# A minibinder against a bacterial ASCH domain-containing protein

The starting design is a 63-residue minibinder that meets its target, a bacterial ASCH domain-containing protein, through two helices and a long C-terminal loop. All structures and binding changes described here are computed predictions, not experimental observations.

Target sequence: MKRTTFWGRDENDERLVEQIMEGKKTATCTPKCWYDALPAEATEVGEMIEVFSKKGKYMCTIEITKKYELPFGQIDDETVRGENCSSYEDFRKDHIFAWEDDLKKDGVELNDHTMIVVEHFRLIK

Starting design: PPPSEIRPSDIRTFDDATRVARLYPRALAAGDEEAAEILRRLLADARRRGLSVIPGMMFNGNQ

Predicted complex (target, then binder):
């Protein structure tokens, strides 16, 4: 069973895990180039994942329920809601802010055609 | 530090593992196969110790 944490600004930032535990976050997105770079960490539908805080405390367990790929310009509404975004426009703004500079450093332009891996999940415990 | 100077024992937290994992796409983009192999082995060791870096979860996320 994979053991991981979610992104945060620093070791005290557990807001993404808190959103999951509150039922507000049920999806996550990754540029395909980053996802494919780490094939040993690829998730499978039905896979259980233990989620820890950055300080190593067990927080919850999730199950991957769906996985698919979409262009950044065509992200579906279920994904937008699952990312706890109020609109597709907010989804775009947040992910451009989060990804654009790092993708550029990796030789990838973030635009409407950039392929995104979408993973949906549900809280188990 | 360059990938050749990173030891498995330097990877002790999820943040350590994420920092190493972020170097891997960079090494691939640069065509640096030696660095990529070193990083792959470091990450495999970290995963065996319970530090999986799932990109959709640990790479730059939205809040």

On the binder's first helix, Phe14 rests against target Arg3, Thr4, Thr5 and Phe52, while Asp15, Arg22 and Arg26 form salt bridges with target Lys54, Asp102 and Asp106, respectively. The loop follows the target's N-terminal segment, pairing backbones at target Arg3 and Trp7, and sets binder Pro55 and Phe59 against target Trp34 and Leu38.

Every change is to the binder, and each variant is compared with its parent, the best design at that point.

## p.Gly50Trp/p.Asn62Lys

The variant p.Gly50Trp/p.Asn62Lys is predicted to be severely damaging. In the parent, Gly50 grazes target Arg3, and Asn62 lies against target Asp94 and His95. The variant cannot be placed reliably, so its contacts offer no explanation.

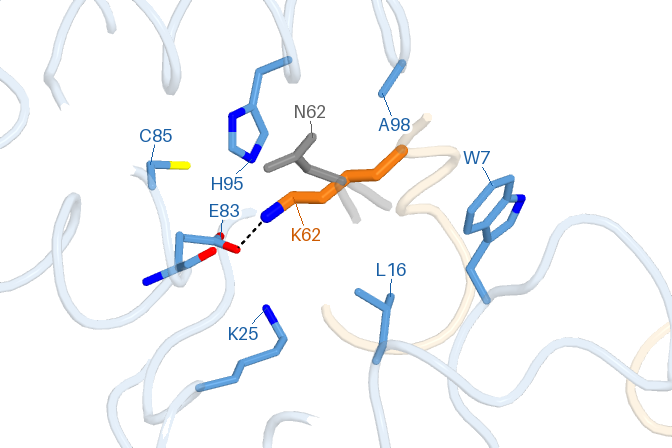
Binder p.Asn62Lys is shown with the old side chain gray, the new one orange and target residues, including Trp7, His95 and Ala98, blue. Only one of the repeated predictions is pictured each time, with dashes for its possible hydrogen bonds; the discussion ignores those that don't recur across predictions.

## p.Ser52Glu/p.Gly61Ile

Heavy damage is predicted for p.Ser52Glu/p.Gly61Ile. The parent's Ser52 makes backbone hydrogen bonds with target Arg3 and Thr4, while Gly61 brushes target Trp7 and Ala98. No dependable pose emerges. Repulsion from target Glu41 and lost loop flexibility are both conceivable causes.

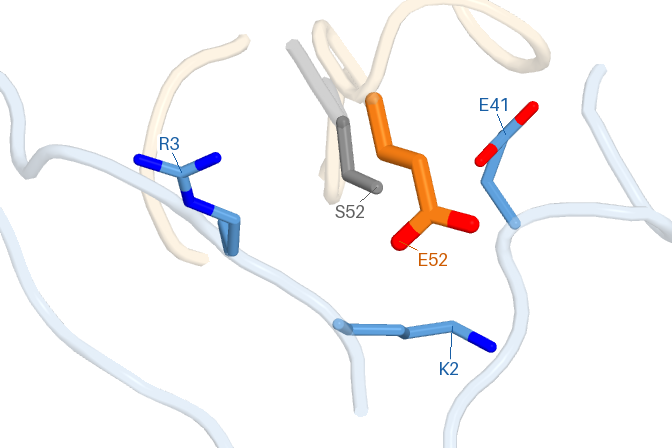
Binder p.Ser52Glu appears beside target Lys2, Arg3 and Glu41.

## p.Ile54Tyr/p.Gly56Arg

Together, p.Ile54Tyr/p.Gly56Arg are predicted to be strongly damaging. Binder Ile54 contacts target Lys2, Thr4, Thr43 and Ile49, whereas the tyrosine lies against target Trp34 and Leu38. Binder Arg56 forms a salt bridge with target Glu119 but lacks glycine's backbone hydrogen bonds to target Thr28 and Thr30. The pose shifts and backbone pairing with target Arg3 breaks, suggesting that the loop cannot accommodate the combined bulk.

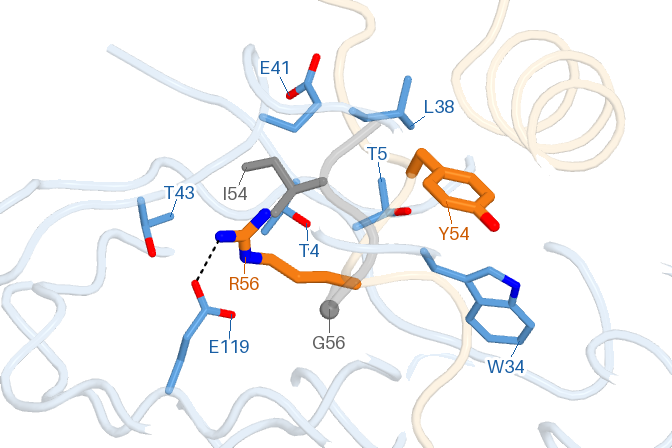
Binder p.Ile54Tyr/p.Gly56Arg is drawn with target Thr4, Trp34, Leu38 and Glu119, the old binder overlaid on the new pose.

## p.Leu28Ser

The change p.Leu28Ser is predicted to be tolerated, with no real gain, and is not kept. Binder Leu28 touches target Ala37, while serine finds no lasting partner. That hydrophobic contact appears dispensable.

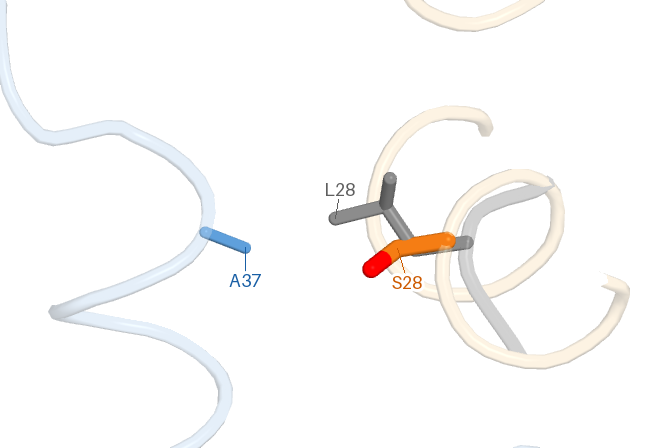
Binder p.Leu28Ser is shown near target Ala37.

## p.Arg26Gln/p.Met58Phe

The prediction for p.Arg26Gln/p.Met58Phe is severe damage. The parent's Arg26 lies along target Lys105 and pairs with target Asp106, while Met58 touches target Thr5. Neutral glutamine cannot form that salt bridge, but without a trustworthy pose or single changes, the cause remains open.

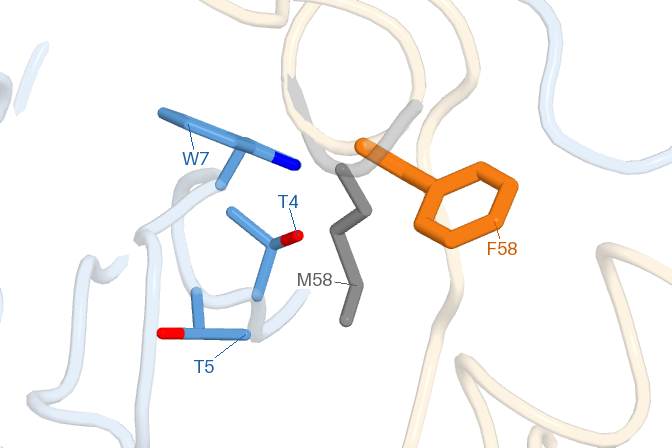
Binder p.Met58Phe appears with target Thr4, Thr5 and Trp7.

## p.Leu28Lys

Predicted binding is essentially unchanged by p.Leu28Lys, which is tolerated but not adopted. Like serine, lysine gives up the contact with target Ala37, which binder Pro25 now touches. Position 28 seems to contribute little.

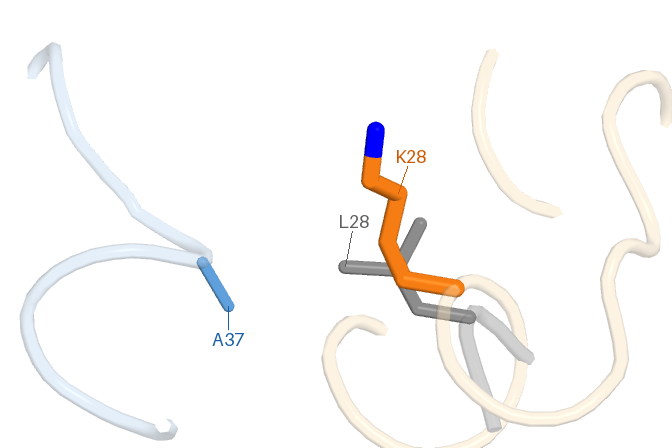
Binder p.Leu28Lys is shown near target Ala37.

## p.Phe14Ala/p.Arg26Ala

The double truncation p.Phe14Ala/p.Arg26Ala is predicted to be highly damaging. It removes both the ring that covers target Arg3 to Thr5 and Phe52 and the charge that pairs with target Asp106. No reliable pose remains, and at least one of these side chains probably helps anchor the helix.

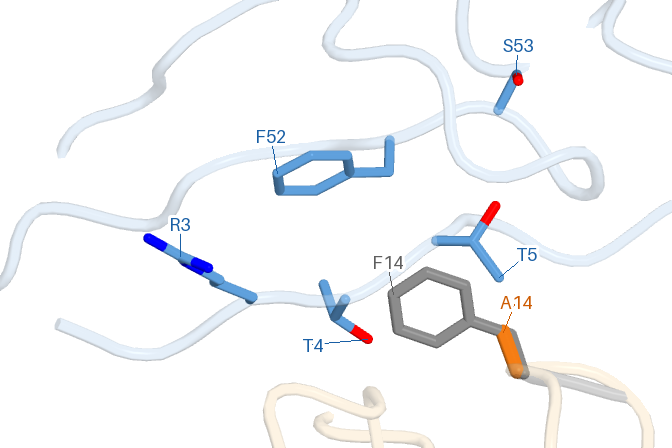
Binder p.Phe14Ala, overlaid on the parent's pose, faces target Arg3, Thr4, Thr5 and Phe52.

## p.Ser52Asn

The change p.Ser52Asn is predicted to be strongly advantageous, and this variant becomes the parent. Asparagine keeps serine's backbone hydrogen bonds with target Arg3 and Thr4, and adds bonds to the target's Arg3 backbone and Glu41. The backbone of binder Val53 also engages that glutamate, although binder Arg47 loses its salt bridge to it. The amide, longer than serine's hydroxyl and able to donate and accept, plausibly ties these two parts of the target to the loop.

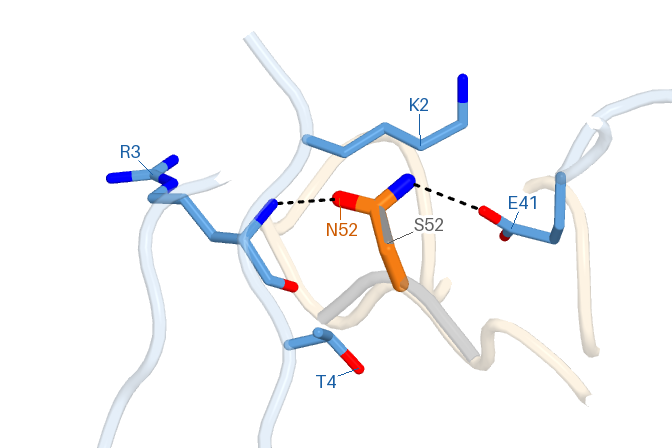
Binder p.Ser52Asn sits among target Lys2, Arg3, Thr4 and Glu41.

## p.Met57Ile/p.Asn62Gly

Against this parent, p.Met57Ile/p.Asn62Gly is predicted to be very damaging. Binder residue 57 retains backbone pairing with target Trp7 but exchanges target Ile62 for Ile49 as a neighbour. Binder residue 62, previously resting on target Ala98, now only skims the surface. The Val53 bond to target Glu41 also disappears. Either branching at 57 or the missing side chain at 62 could loosen the loop.

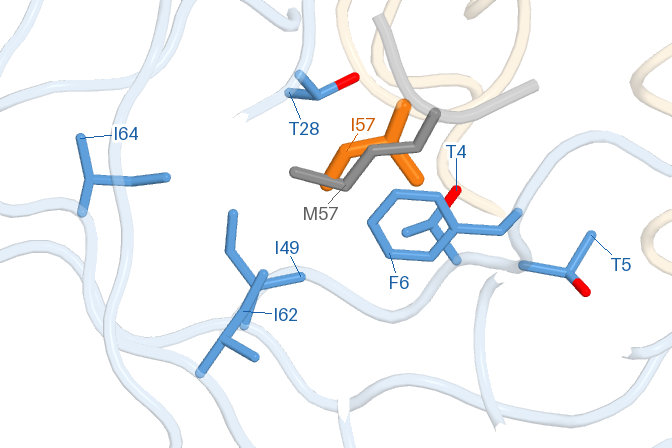
Binder p.Met57Ile is drawn with target Thr4, Phe6, Ile49 and Ile62.

## p.Arg22Lys/p.Pro25Arg

The pair p.Arg22Lys/p.Pro25Arg is predicted to be advantageous, and both changes carry forward. Binder Lys22 gives up arginine's contact with target Trp34 and its salt bridge to target Asp102. Binder Arg25 stays against target Trp34 and adds a bridge to target Asp106. That bridge, or removing proline from a helix, may outweigh the losses, but neither change is tested alone.

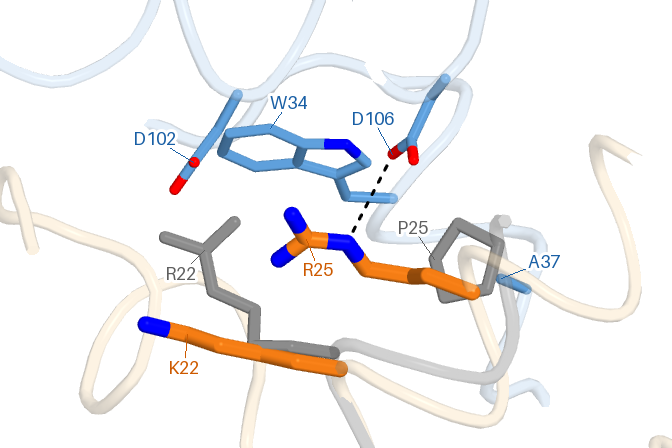
Binder p.Arg22Lys/p.Pro25Arg appears with target Trp34, Ala37, Asp102 and Asp106.

## p.Arg25Ile/p.Asn62Phe

An advantage is predicted for p.Arg25Ile/p.Asn62Phe, which becomes the parent. Binder Ile25 forfeits the salt bridge but nestles against target Trp34, Ala37 and Asp106. Where binder Asn62 hardly reached the target, phenylalanine contacts target Trp7, Leu16, Asp94, His95 and Ala98. Binder Asn60 also gains a hydrogen bond to target Trp99. Greater burial of nonpolar surface is a likely explanation, though each change's share is unknown.

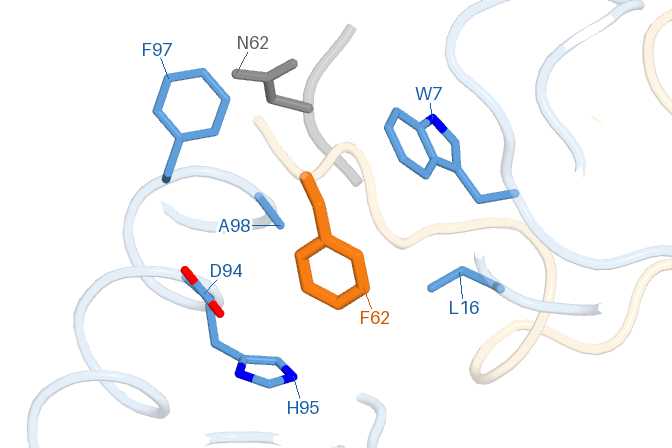
Binder p.Asn62Phe is shown among target Trp7, Leu16, His95 and Ala98, with the old binder overlaid on the new pose.

## p.Val53Arg/p.Asn60Ile

The variant p.Val53Arg/p.Asn60Ile is predicted to be severely damaging. Binder Arg53 keeps valine's backbone bond to target Glu41 and adds hydrogen bonds to target Thr4 and Thr5. Binder Ile60 touches target Leu16 but loses asparagine's bonds to target Trp7 and Trp99. Backbone pairing between binder Asn52 and target Arg3 also fails, and the new contacts apparently cannot compensate.

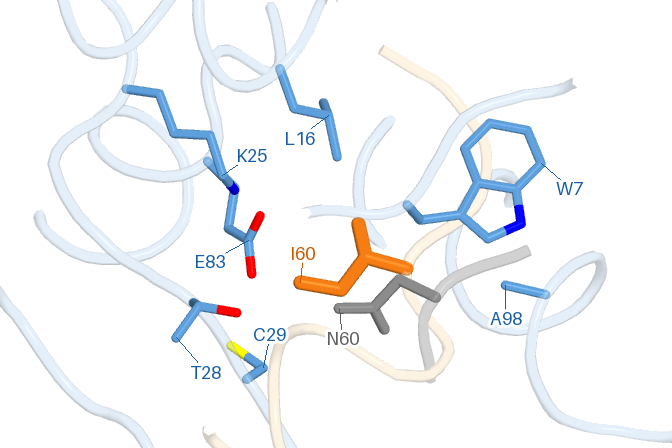
Binder p.Asn60Ile is drawn with target Trp7, Leu16, Thr28 and Ala98.

## p.Met57Val/p.Gln63Phe

Major damage is expected from p.Met57Val/p.Gln63Phe. Both positions keep their partners: target Thr4, Phe6 and Trp7 for residue 57, and target Phe97 for residue 63. Elsewhere, binder Met58 loses target Phe6 and binder Phe62 loses target Trp7. The contacts explain the size of the effect poorly, though both variants with a β-branched residue at 57 fare badly.

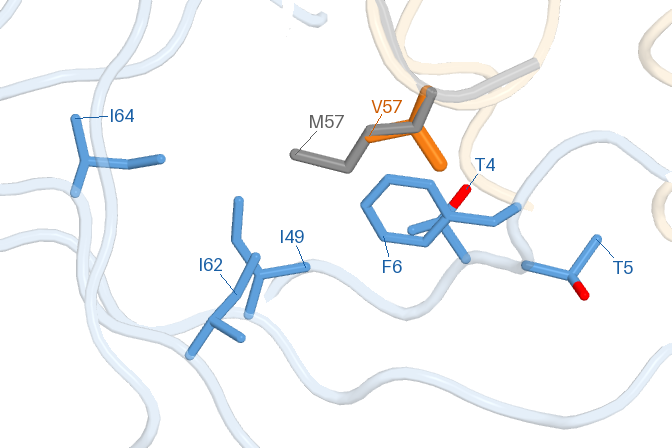
Binder p.Met57Val appears with target Thr4, Phe6, Ile49 and Ile62.

## p.Tyr24Trp/p.Val53Tyr

The combination p.Tyr24Trp/p.Val53Tyr is predicted to be highly damaging. The parent's Tyr24 leans on target Leu38, and its Val53 backbone bonds to target Glu41. The larger side chains may crowd these sites, but there is no credible pose to confirm it.

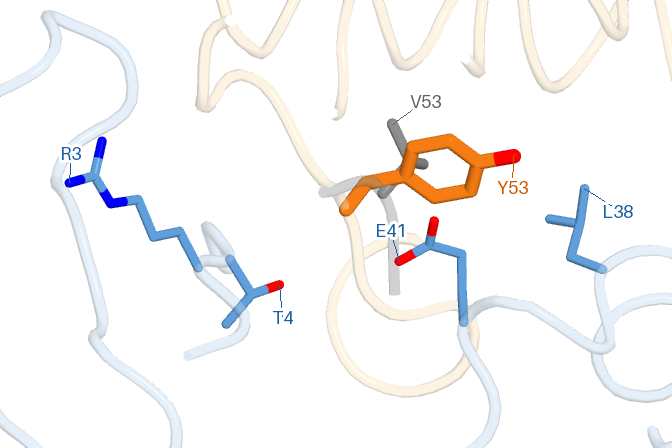
Binder p.Val53Tyr is shown near target Arg3, Thr4, Leu38 and Glu41.

## p.Tyr24Phe

The change p.Tyr24Phe is predicted to be tolerated and roughly neutral, so the parent stays. Phenylalanine meets target Leu38 as tyrosine does, implying that the hydroxyl adds little.

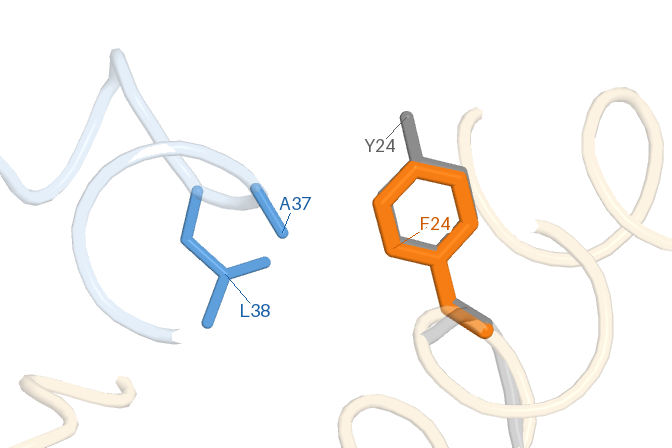
Binder p.Tyr24Phe lies beside target Ala37 and Leu38.

## p.Ile25Trp/p.Ile54Asp

For p.Ile25Trp/p.Ile54Asp, the predicted effect is strongly damaging. The parent's Ile25 fits against target Trp34, Ala37 and Asp106, and its Ile54 against target Lys2, Thr4 and Ile49. The variant has no reliable placement. Tryptophan may be too large, or aspartate may be costly to bury beside target Ile49.

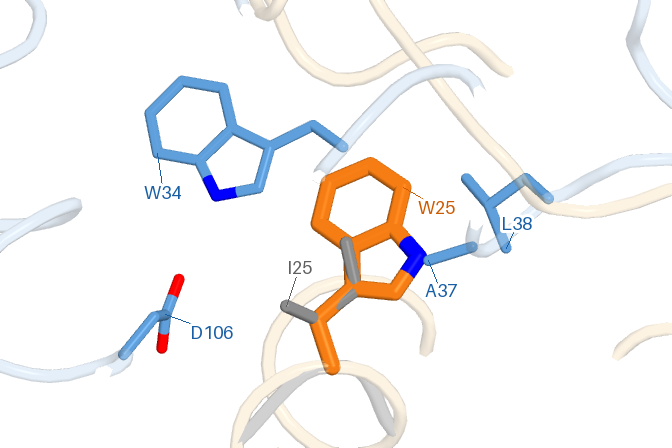
Binder p.Ile25Trp, overlaid on the parent's pose, is drawn with target Trp34, Ala37, Leu38 and Asp106.

## The final design: p.Arg22Lys/p.Pro25Ile/p.Ser52Asn/p.Asn62Phe

The best design carries these four changes and is predicted to bind far better than the start.

Final sequence: PPPSEIRPSDIRTFDDATRVAKLYIRALAAGDEEAAEILRRLLADARRRGLNVIPGMMFNGFQ

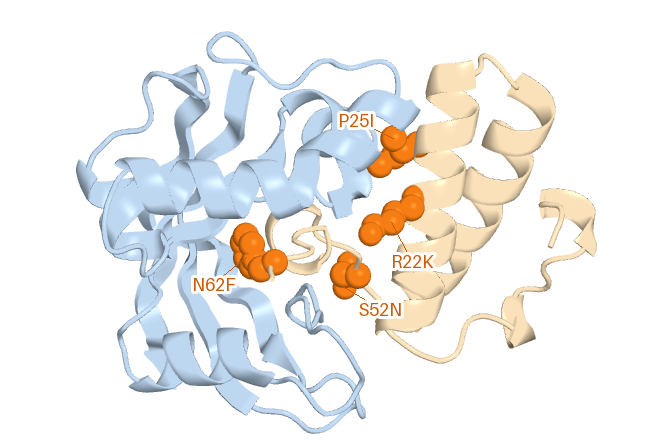
The final complex shows the target in pale blue and the binder in pale orange, with side chains that differ from the start as orange spheres.

## What this target wants from a binder

The predictions favor a loop that pairs its backbone with target Arg3 and Trp7. Asparagine at binder position 52, linking target Arg3 and Glu41, is the only gain traced to a single change. Paired changes support phenylalanine at 62, between target Trp7, Leu16 and His95, and isoleucine at 25, against target Trp34.

On less direct evidence, the predictions favor keeping the binder's aromatic Phe14, cationic Arg26, aliphatic Ile54, small Gly56, unbranched Met57 and hydrogen-bonding Asn60. Binder position 28 accepts serine or lysine, and position 24 does without its hydroxyl.

They disfavor variants with added bulk at the loop glycines, acidic residues at 52 or 54, or β-branching at 57, although each of these was tried only alongside another change. Above all, they favor new contacts that leave the loop's backbone hydrogen bonds to the target intact.